# Reading a nanobody interface on a Neisseriaceae acetyltransferase domain, one substitution set at a time

Target, an N-acetyltransferase domain-containing protein from Neisseriaceae: MSLLTLLRPATVQDCKDIFKVHLHSVQYTCILSYNEHALKVWEGLLNTESYLPTISDPDKALWVAEYKGNIQGFFQIDCQEAQLDALYVHPLFHNLGLGTALLHQAETIAHKSGLSFLKLYASLNSVPFYLLNRYESLGSAVLQLDPSIKIKCELMRKHL

Starting binder, a nanobody: QVQLQESGGGLVQAGGSLRLTCALSERVSSSYILGWFRQPPGKEREFVASLFVNNGKTHYTDSVKGRFTISRDNAENTLYLQMNSLKTEDTAVYYCAAQKIFRADENDWFQYWGQGTQVTVSS

In silico complex, binder last:
């Protein structure tokens, strides 16, 4: 029978589940591209409360993907920066189309907000996903995790 | 792009306190890291303290831990460095700096810098 995937705006009650998806993605997906010490520092930057300001900000959007009734993916966009700030699918739920569905929804919101492009800083492990979705690479970039640790990423952009 | 201007430097006696102020030309978003650096006489510029806007976490170089406090006032677009228990080795030109958490790889770790303010600690 058909699988049920629901995309909807996040509510304040979703923050713990969003945090779980985010944390597990850093822990278990990004380890393929980054060393364990950097990932531990990255994990320390995440917290449940960081999503609350986004939910209430009219220039931002935070959406979740429910798969069989449970949150297994999310994205966050910043329309003032024309930027996809985050898009993650729980590692155990990859290859079910959730990432593509989330990305298309984010692009729809961005386009309806008047944006002519959407940019993002892709983790190295996610670059193939964005290339398949017609993002172009604009060059190497970094995420600064603390004063002594940075990790490589890729600045990417798509015209909407 | 953000512009930064330091103030509050001056001459202070060892053991004294001084508060540096950095005016930012605009409010910075959660995607920024703010920081203080210093250049002692005849030495390379060195890290003093940083603050991640997104979660408020701070970092300090070992020689200033417990004596210096970095903070900001979002309403005033202002970054502070409270310096207590000053020592003669704290004498330096102090710079505030800002960068986006995500940035192009070819830069030093801070993109935007102030002009600096002199702090002189006398014995």
């Amino acid at each position: 029978m058909s699988l049920l995937t629901l995309l909807r705006p996040a509510t304040v009650q979703d923050c713990k589940d969003i945090f779980k998806v985010h944390l597990h993605s850093v822990q278990y997906t990004c380890i393929l591209s980054y060393n364990e010490h950097a990932l531990k520092v990255w994990e320390g930057l995440l917290n449940t409360e960081s999503y609350l300001p986004t939910i209430s900000d009219p220039d931002k959007a935070l959406w979740v993907a429910e798969y069989k009734g449970n949150i297994q993916g999310f994205f966050q966009i910043d329309c003032q920066e024309a930027q996809l700030d985050a898009l993650y699918v729980h590692p155990l739920f990859h290859n079910l189309g959730l990432g593509t569905a989330l990305l298309h929804q984010a692009e729809t919101i961005a386009h309806k907000s008047g944006l002519s492009f959407l940019k993002l800083y892709a983790s190295l492990n996610s670059v193939p996903f964005y290339l398949l979705n017609r993002y172009e690479s604009l060059g190497s970039a970094v995420l600064q995790l603390d004063p002594s640790i940075k990790i490589k990423c890729e600045l990417m952009r798509k015209h909407l | 792009q953000v512009q930064l201007q330091e103030s509050g430097g001056g001459l202070v006696q060892a053991g004294g306190s001084l508060r540096l102020t950095c005016a930012l030309s605009e409010r910075v978003s959660s995607s920024y890291i703010l920081g203080w650096f210093r250049q002692p006489p005849g030495k390379e510029r060195e890290f003093v303290a940083s603050l991640f806007v997104n979660n408020g976490k701070t970092h300090y170089t070992d020689s200033v831990k417990g004596r210096f406090t970095i903070s900001r006032d979002n309403a005033e677009n202002t970054l502070y460095l409270q310096m207590n228990s000053l020592k003669t080795e704290d004498t330096a030109v102090y710079y505030c700096a800002a960068q986006k958490i995500f940035r192009a790889d070819e830069n030093d770790w801070f993109q935007y810098w102030g002009q600096g303010t002199q702090v002189t600690v006398s014995s």

Numbering is sequential along each chain, so the nanobody positions won't match the usual antibody schemes. Enzymes of this family move an acetyl group from acetyl-CoA onto an acceptor molecule.

The site on the target is a mixed surface. Strand residues Y121, L143 and C153 offer a greasy and aromatic patch, with V142 and Q144 alongside. L45 sits in a helix, and P147 in a loop next to D146 and L145. Charge is scattered around this: acidic D78, E81 and D85, and basic K150.

The starting binder meets it mostly through CDR3. Binder K100 forms a salt bridge with target E81, F102 packs against Y121, L143 and C153, and D105 pairs with K150. Binder R103 contacts V142 and Q144 but lies close to K150, which has the same charge. I101 packs on L143, and W109 covers Q144 and P147. From CDR2, F52 and H59 reach the D146 region, while I33 in CDR1 rests on Q144 and the framework residue F47 on P147.

All of this is computed, not measured: the structures are predictions, and each outcome comes from comparing the predicted interfaces of two designs. Each design below is built on the working design, meaning the best one so far.

## 1. F52S + K100S + W109Y

Three binder contacts change together. F52 in CDR2 packs on target L45, L145 and D146; K100 in CDR3 holds the salt bridge to E81; W109, late in CDR3, covers Q144 and P147.

The predicted effect is negative, and the working design stays as it was. The model offers no trustworthy placement for this variant, so there are no new contacts to read. Serine is small and uncharged, so it probably can't replace either a phenylalanine's bulk or a lysine's charge, but the three effects can't be separated.

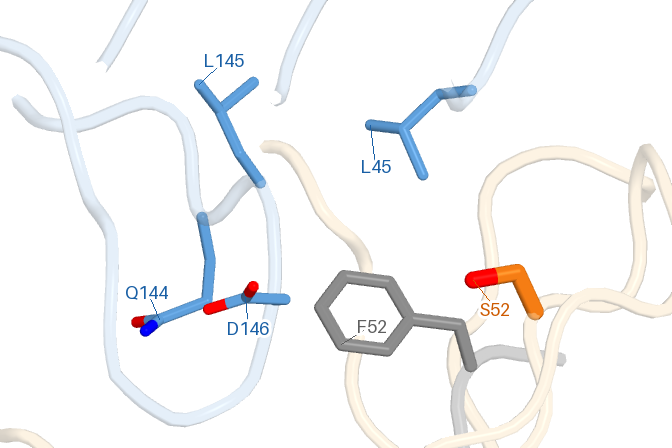
F52S in close-up, old side chain gray and new one orange, with target residues L45, Q144, L145 and D146 in blue. Dashes in these pictures mark polar contacts in a single prediction; the text goes by what most predictions agree on, which may be fewer bonds.

## 2. F102Q + R103Y + W109Y

All three sit in CDR3. F102 fills the patch made by target Y121, L143 and C153. R103 packs on V142, hydrogen-bonds to Q144 and pairs backbone to backbone with V142, all while close to K150. W109 is the same tryptophan as before.

This one underperforms the working design in silico and is not carried forward. Again the binding pose is too uncertain to interpret. A polar glutamine is likely a poor match for a greasy, aromatic patch, though that is only one of three changes.

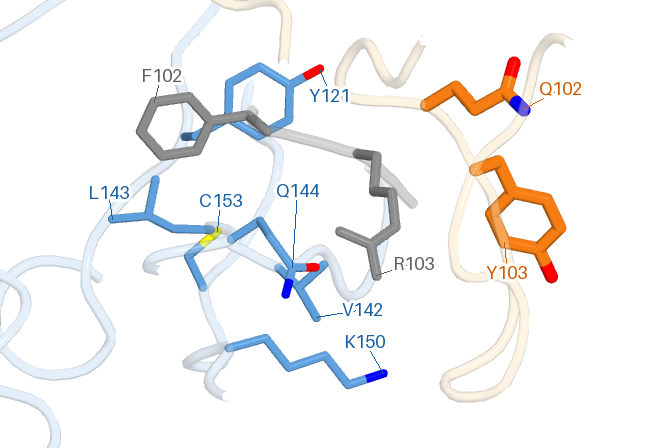
F102Q and R103Y laid onto the earlier design's pose, near target residues Y121, V142, L143, Q144, K150 and C153.

## 3. R103K

Here R103 changes alone, so whatever happens belongs to this position. The arginine touches target V142 and Q144, with the positive charge of K150 nearby.

The design ranks lower, and R103 stays. No reliable pose comes with the result, so the reason is a guess: lysine keeps the positive charge near K150 and may not keep arginine's contact with Q144.

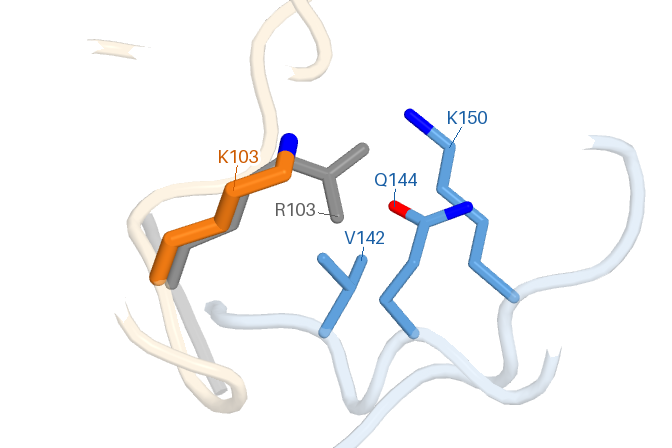
R103K in close-up, with target residues V142, Q144 and K150.

## 4. N55D + Q99M + F102Y

Binder N55 in CDR2 only grazes target L45 and N47, and Q99 in CDR3 has a similarly light touch on Q144. F102 is the substantial contact, sitting on Y121, L143 and C153.

By the score the trio is inferior, so none of it is kept. The variant's placement isn't dependable, and nothing here shows which substitution is responsible. F102Y is a mild change, since tyrosine keeps the aromatic ring and adds a hydroxyl, so it shouldn't be blamed on this evidence.

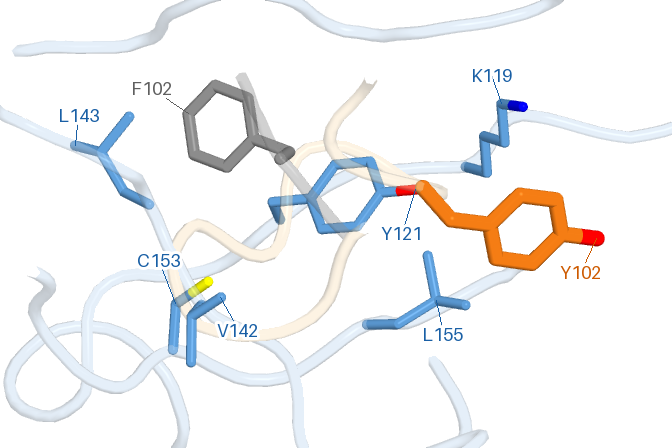
F102Y laid onto the earlier design's pose, with target residues K119, Y121, V142, L143, C153 and L155.

## 5. S50Y + H59I + R103M

S50 in CDR2 lightly touches target P147. H59, also in CDR2, packs on D146 and P147. R103 makes its usual contacts with V142 and Q144.

The predicted effect is negative, and the working design is unchanged. With no usable pose, the contacts can't explain it. Methionine does remove the charge near K150, but it also can't hydrogen-bond to Q144 as arginine does, which may be part of the cost.

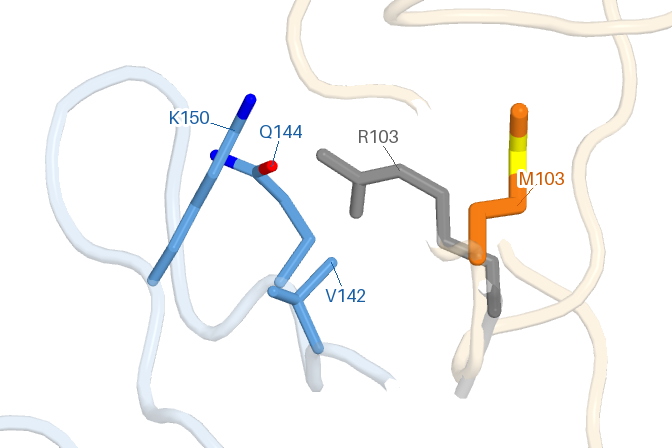
R103M in close-up, with target residues V142, Q144 and K150.

## 6. F102L + R103I + D105G

This set changes three neighbors in CDR3: F102 on the Y121, L143 and C153 patch, R103 beside V142 and Q144, and D105, which packs on S140, A141 and V142 and forms a salt bridge with K150.

It ranks below the working design and is dropped. The model doesn't settle on a pose. Glycine has no side chain with which to answer K150, and isoleucine can't hydrogen-bond to Q144; either loss could contribute, as could the loss of the aromatic ring at 102.

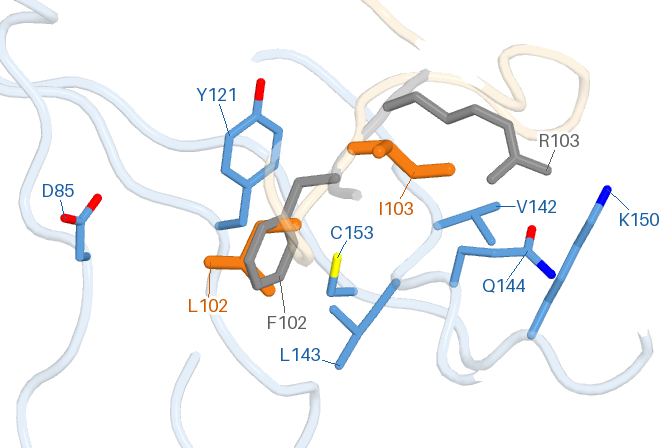
F102L and R103I in close-up, with target residues D85, Y121, V142, L143, Q144, K150 and C153.

## 7. D105F

Now D105 changes by itself. In the working design this binder aspartate packs on S140, A141 and V142, and its charge pairs with target K150.

The single substitution is inferior by the score, so D105 remains. No confident structure supports a detailed reading, but phenylalanine carries no charge, and losing the partner for K150 is the simplest explanation.

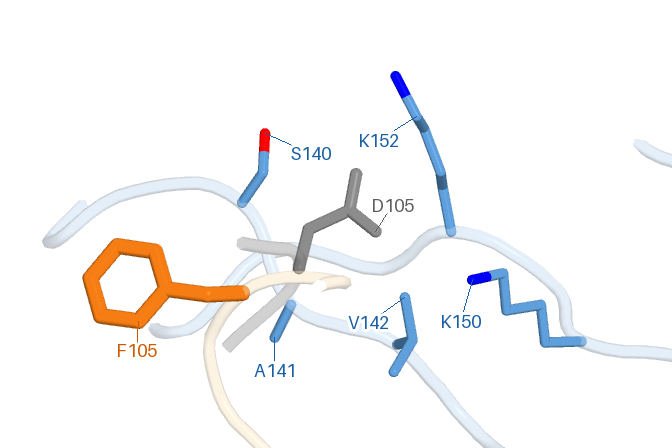
D105F in close-up, with target residues S140, A141, V142, K150 and K152.

## 8. N55Y + F102L + R103S

N55 grazes target L45 and N47, F102 packs on the Y121, L143 and C153 patch, and R103 holds on to V142 and Q144.

The trio underperforms in silico and goes no further. As the pose is unreliable, the cause stays open. Serine at 103 is polar but short, and leucine at 102 is greasy but not aromatic, so each may only half meet the need at its position.

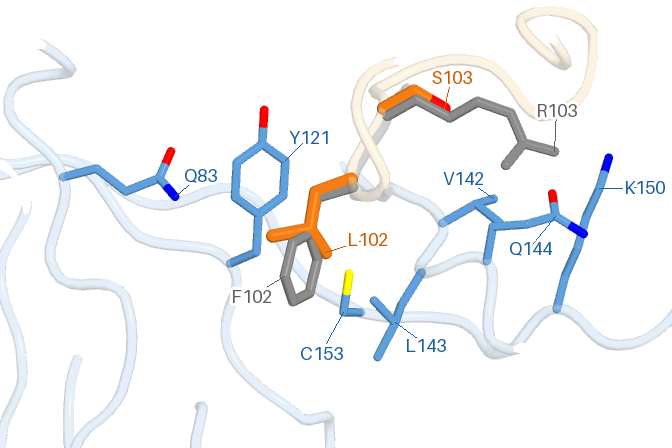
F102L and R103S in close-up, with target residues Q83, Y121, V142, L143, Q144, K150 and C153.

## 9. R103H

R103 again changes alone. To recap, it has a backbone hydrogen bond with target V142, packing on the same residue and a hydrogen bond to Q144, set against the nearby like charge of K150.

This design ranks higher than the working design, and H103 is carried forward. This time the pose is clear: histidine keeps all the favorable contacts, and the clash of charges with K150 is gone. Histidine is polar and aromatic but mostly uncharged at neutral pH, which probably explains the predicted gain.

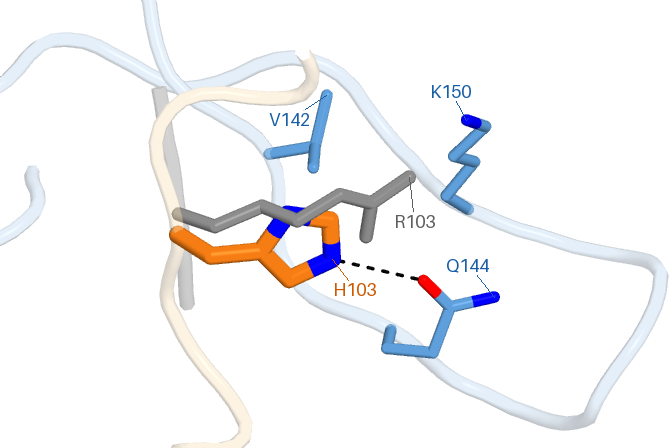
R103H in close-up, with target residues V142, Q144 and K150.

## 10. S31R + N55H + K100R

S31 in CDR1 has no steady contact with the target. N55 now hydrogen-bonds to the backbone of target L45. K100 has its salt bridge to E81 but lies near K119, a like charge.

The predicted effect is positive and large, and all three substitutions join the working design. R31 packs on D78 and E81 and forms salt bridges with D78 and D85. H55 trades its hydrogen bond for packing on L45, and R100 keeps E81 without the close approach to K119. F52 also gains packing on P147. A new positive charge facing an acidic cluster is the most visible addition, though the gain belongs to the set.

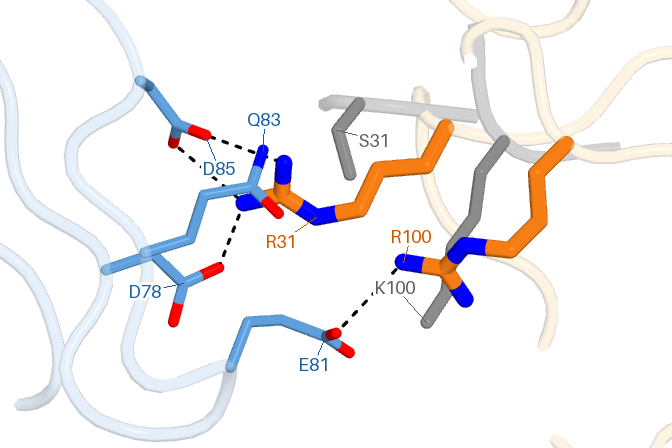
S31R and K100R in close-up, with target residues D78, E81, Q83 and D85.

## 11. V53L + I101R + F102Y

V53 in CDR2 has no steady target contact. I101 packs on target L143 and pairs backbone to backbone with Q144. F102 sits on its familiar patch.

The trio outperforms the working design in silico, and all three are kept. The contacts don't explain why. L53 still touches nothing steadily, R101 keeps the backbone bond but loses L143, and Y102 packs on the same three residues as phenylalanine did. F102Y, part of a losing set earlier, is evidently tolerated here.

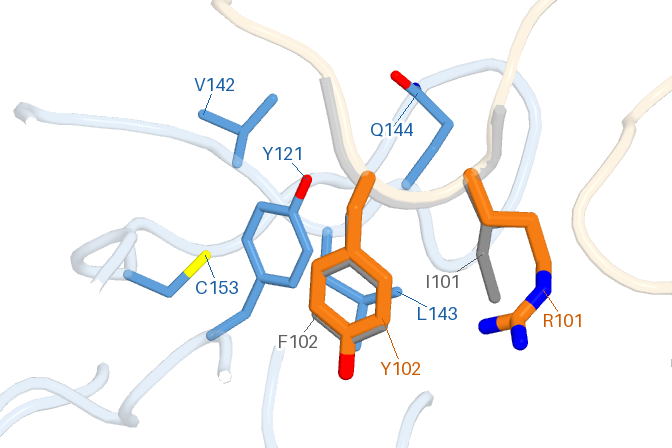
I101R and F102Y in close-up, with target residues Y121, V142, L143, Q144 and C153.

## 12. R31P + H59K + Y102E

R31 holds salt bridges to target D78 and D85 and packs on E81. H59 packs on D146 and P147, and Y102 on Y121, L143 and C153.

This design ranks far lower, and the working design stands. P31 barely reaches D78. E102 loses C153 and brings a negative charge close to D85. There are gains: K59 forms a salt bridge with D146, R100 hydrogen-bonds to Q83, and R101 packs on L143, while F52 loses Q144. Giving up positive charge at 31 and adding negative charge at 102 both run against the target's acidic side, a likely reason for the drop.

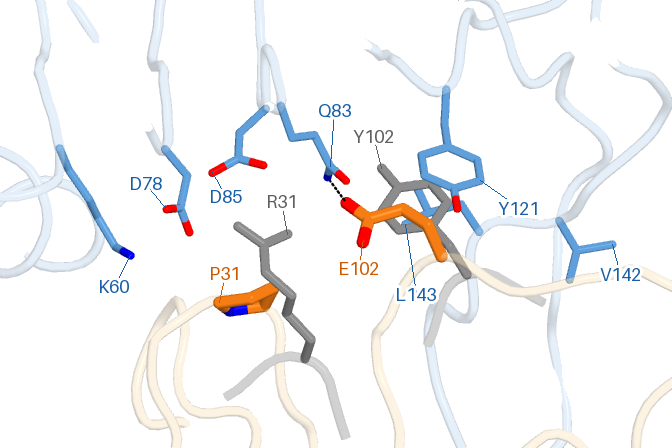
R31P and Y102E in close-up, with target residues K60, D78, Q83, D85, Y121, V142 and L143.

## 13. S50N + D105N + W109S

S50 and W109 each make only light contact with target P147 in the working design. D105 packs on V142 and K150 and has the salt bridge to K150.

The predicted effect is strongly negative, so nothing changes. N105 merely grazes V142, S109 has no steady contact, and N50 touches P147 as lightly as serine did. F47 and F52 also lose their packing on P147, while R101 gains L143. Asparagine is close to aspartate in size but uncharged, so the lost salt bridge is a plausible contributor.

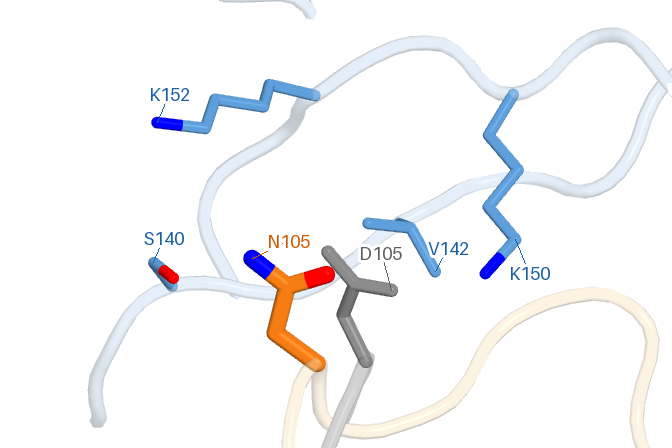
D105N in close-up, with target residues S140, V142, K150 and K152.

## 14. S50E

S50 changes alone. It is a small CDR2 residue with a light touch on target P147.

By the score this is far inferior to the working design, and S50 stays. The variant has no dependable pose, so its contacts can't say why. Glutamate is larger and charged, and a nonpolar proline offers that charge nothing, which may be the problem.

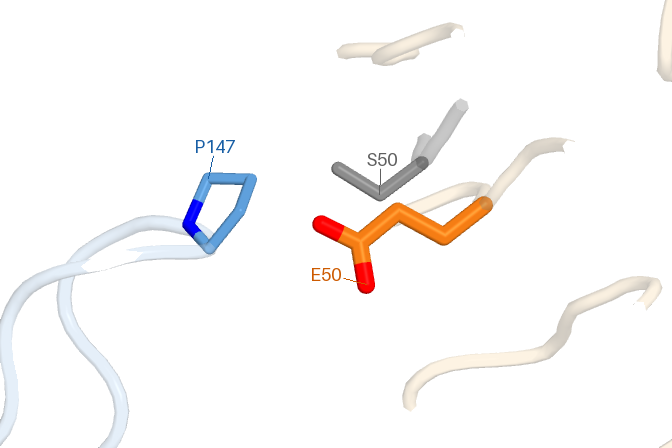
S50E in close-up, with target residue P147.

## 15. F52N + H55L + R101K

F52 packs on target Q144, L145, D146 and P147. H55 packs on L45, and R101 contributes a backbone hydrogen bond with Q144.

The design ranks far below the working design and is set aside. N52 only skims L45 and L145. L55 keeps L45 and adds N47, and K101 keeps the backbone bond. The visible loss is at 52, where a smaller, polar side chain probably covers the surface poorly, but the set doesn't isolate it.

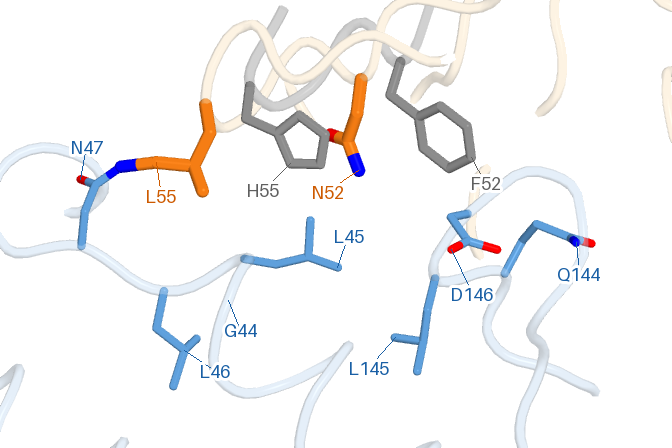
F52N and H55L in close-up, with target residues G44, L45, L46, N47, Q144, L145 and D146.

## 16. R101I

This puts the starting residue back at 101, alone. R101 gives only its backbone hydrogen bond with target Q144.

The two designs rank about level, so the working design is retained. I101 regains packing on L143 and keeps the backbone bond, yet the predicted effect is neutral. The shared backbone contact may matter more here than the side chain.

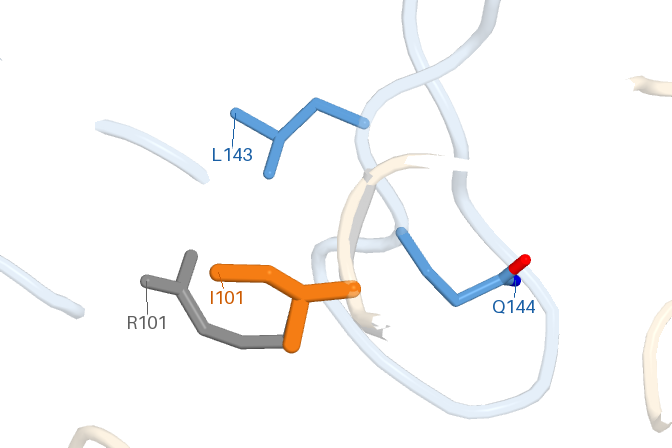
R101I in close-up, with target residues L143 and Q144.

## The final design

The best design overall is the one from the eleventh round, carrying S31R, V53L, N55H, K100R, I101R, F102Y and R103H. It is predicted to be far superior to the starting binder, with a confident modelled interface. Whether it binds in reality is unknown.

Final binder: QVQLQESGGGLVQAGGSLRLTCALSERVSSRYILGWFRQPPGKEREFVASLFLNHGKTHYTDSVKGRFTISRDNAENTLYLQMNSLKTEDTAVYYCAAQRRYHADENDWFQYWGQGTQVTVSS

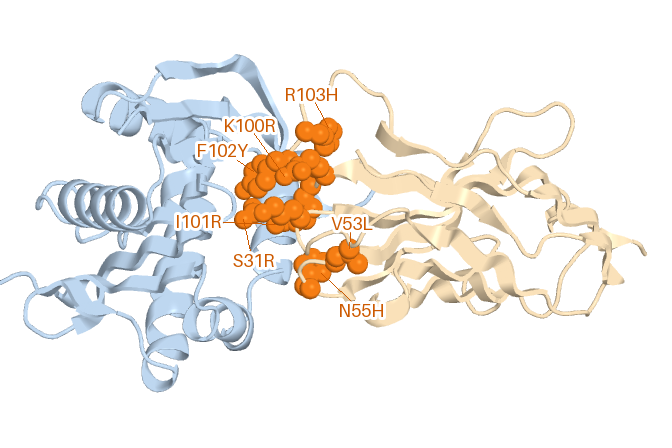
The whole final complex, target pale blue and binder pale orange, with the side chains that differ from the start shown as orange spheres.

## What this target wants from a binder

The predictions favor positive charge facing the target's acidic side. R31 meets D78 and D85, and R100 meets E81. Every set that removed charge at 31 or 100 ranked lower, though always alongside other changes. Negative charge near D85, as with E102, looks unwise.

Next to K150 the preference flips. D105 is the best supported position here: replacing it with phenylalanine alone lowers the ranking, and the sets with glycine or asparagine also lose. At 103, histidine beats arginine and arginine beats lysine, each as a single change. That favors a polar side chain that can reach Q144 without pressing a full positive charge on K150.

Position 102 appears to want an aromatic ring against Y121, L143 and C153. Phenylalanine and tyrosine both appear in good designs, while glutamine, leucine and glutamate appear only in losing sets. F52 likewise seems to serve best as a large, nonpolar cover around L145 and P147, with serine and asparagine both in losing sets.

Position 50 is best kept small, since glutamate alone is heavily penalized and the sets with tyrosine or asparagine also lose. H59 and W109 have no winning replacement, but neither was tested alone. Histidine at 55 arrived with a winning set, so its own share is unknown. Position 101 is forgiving: arginine and isoleucine come out even, which suggests that the gain of the eleventh round lies with V53L, F102Y or the combination.

The broader lesson is to match charge locally, keep the aromatic and nonpolar anchors, and distrust a new contact that costs an old one: K59 gained a salt bridge in a design that still fell far behind.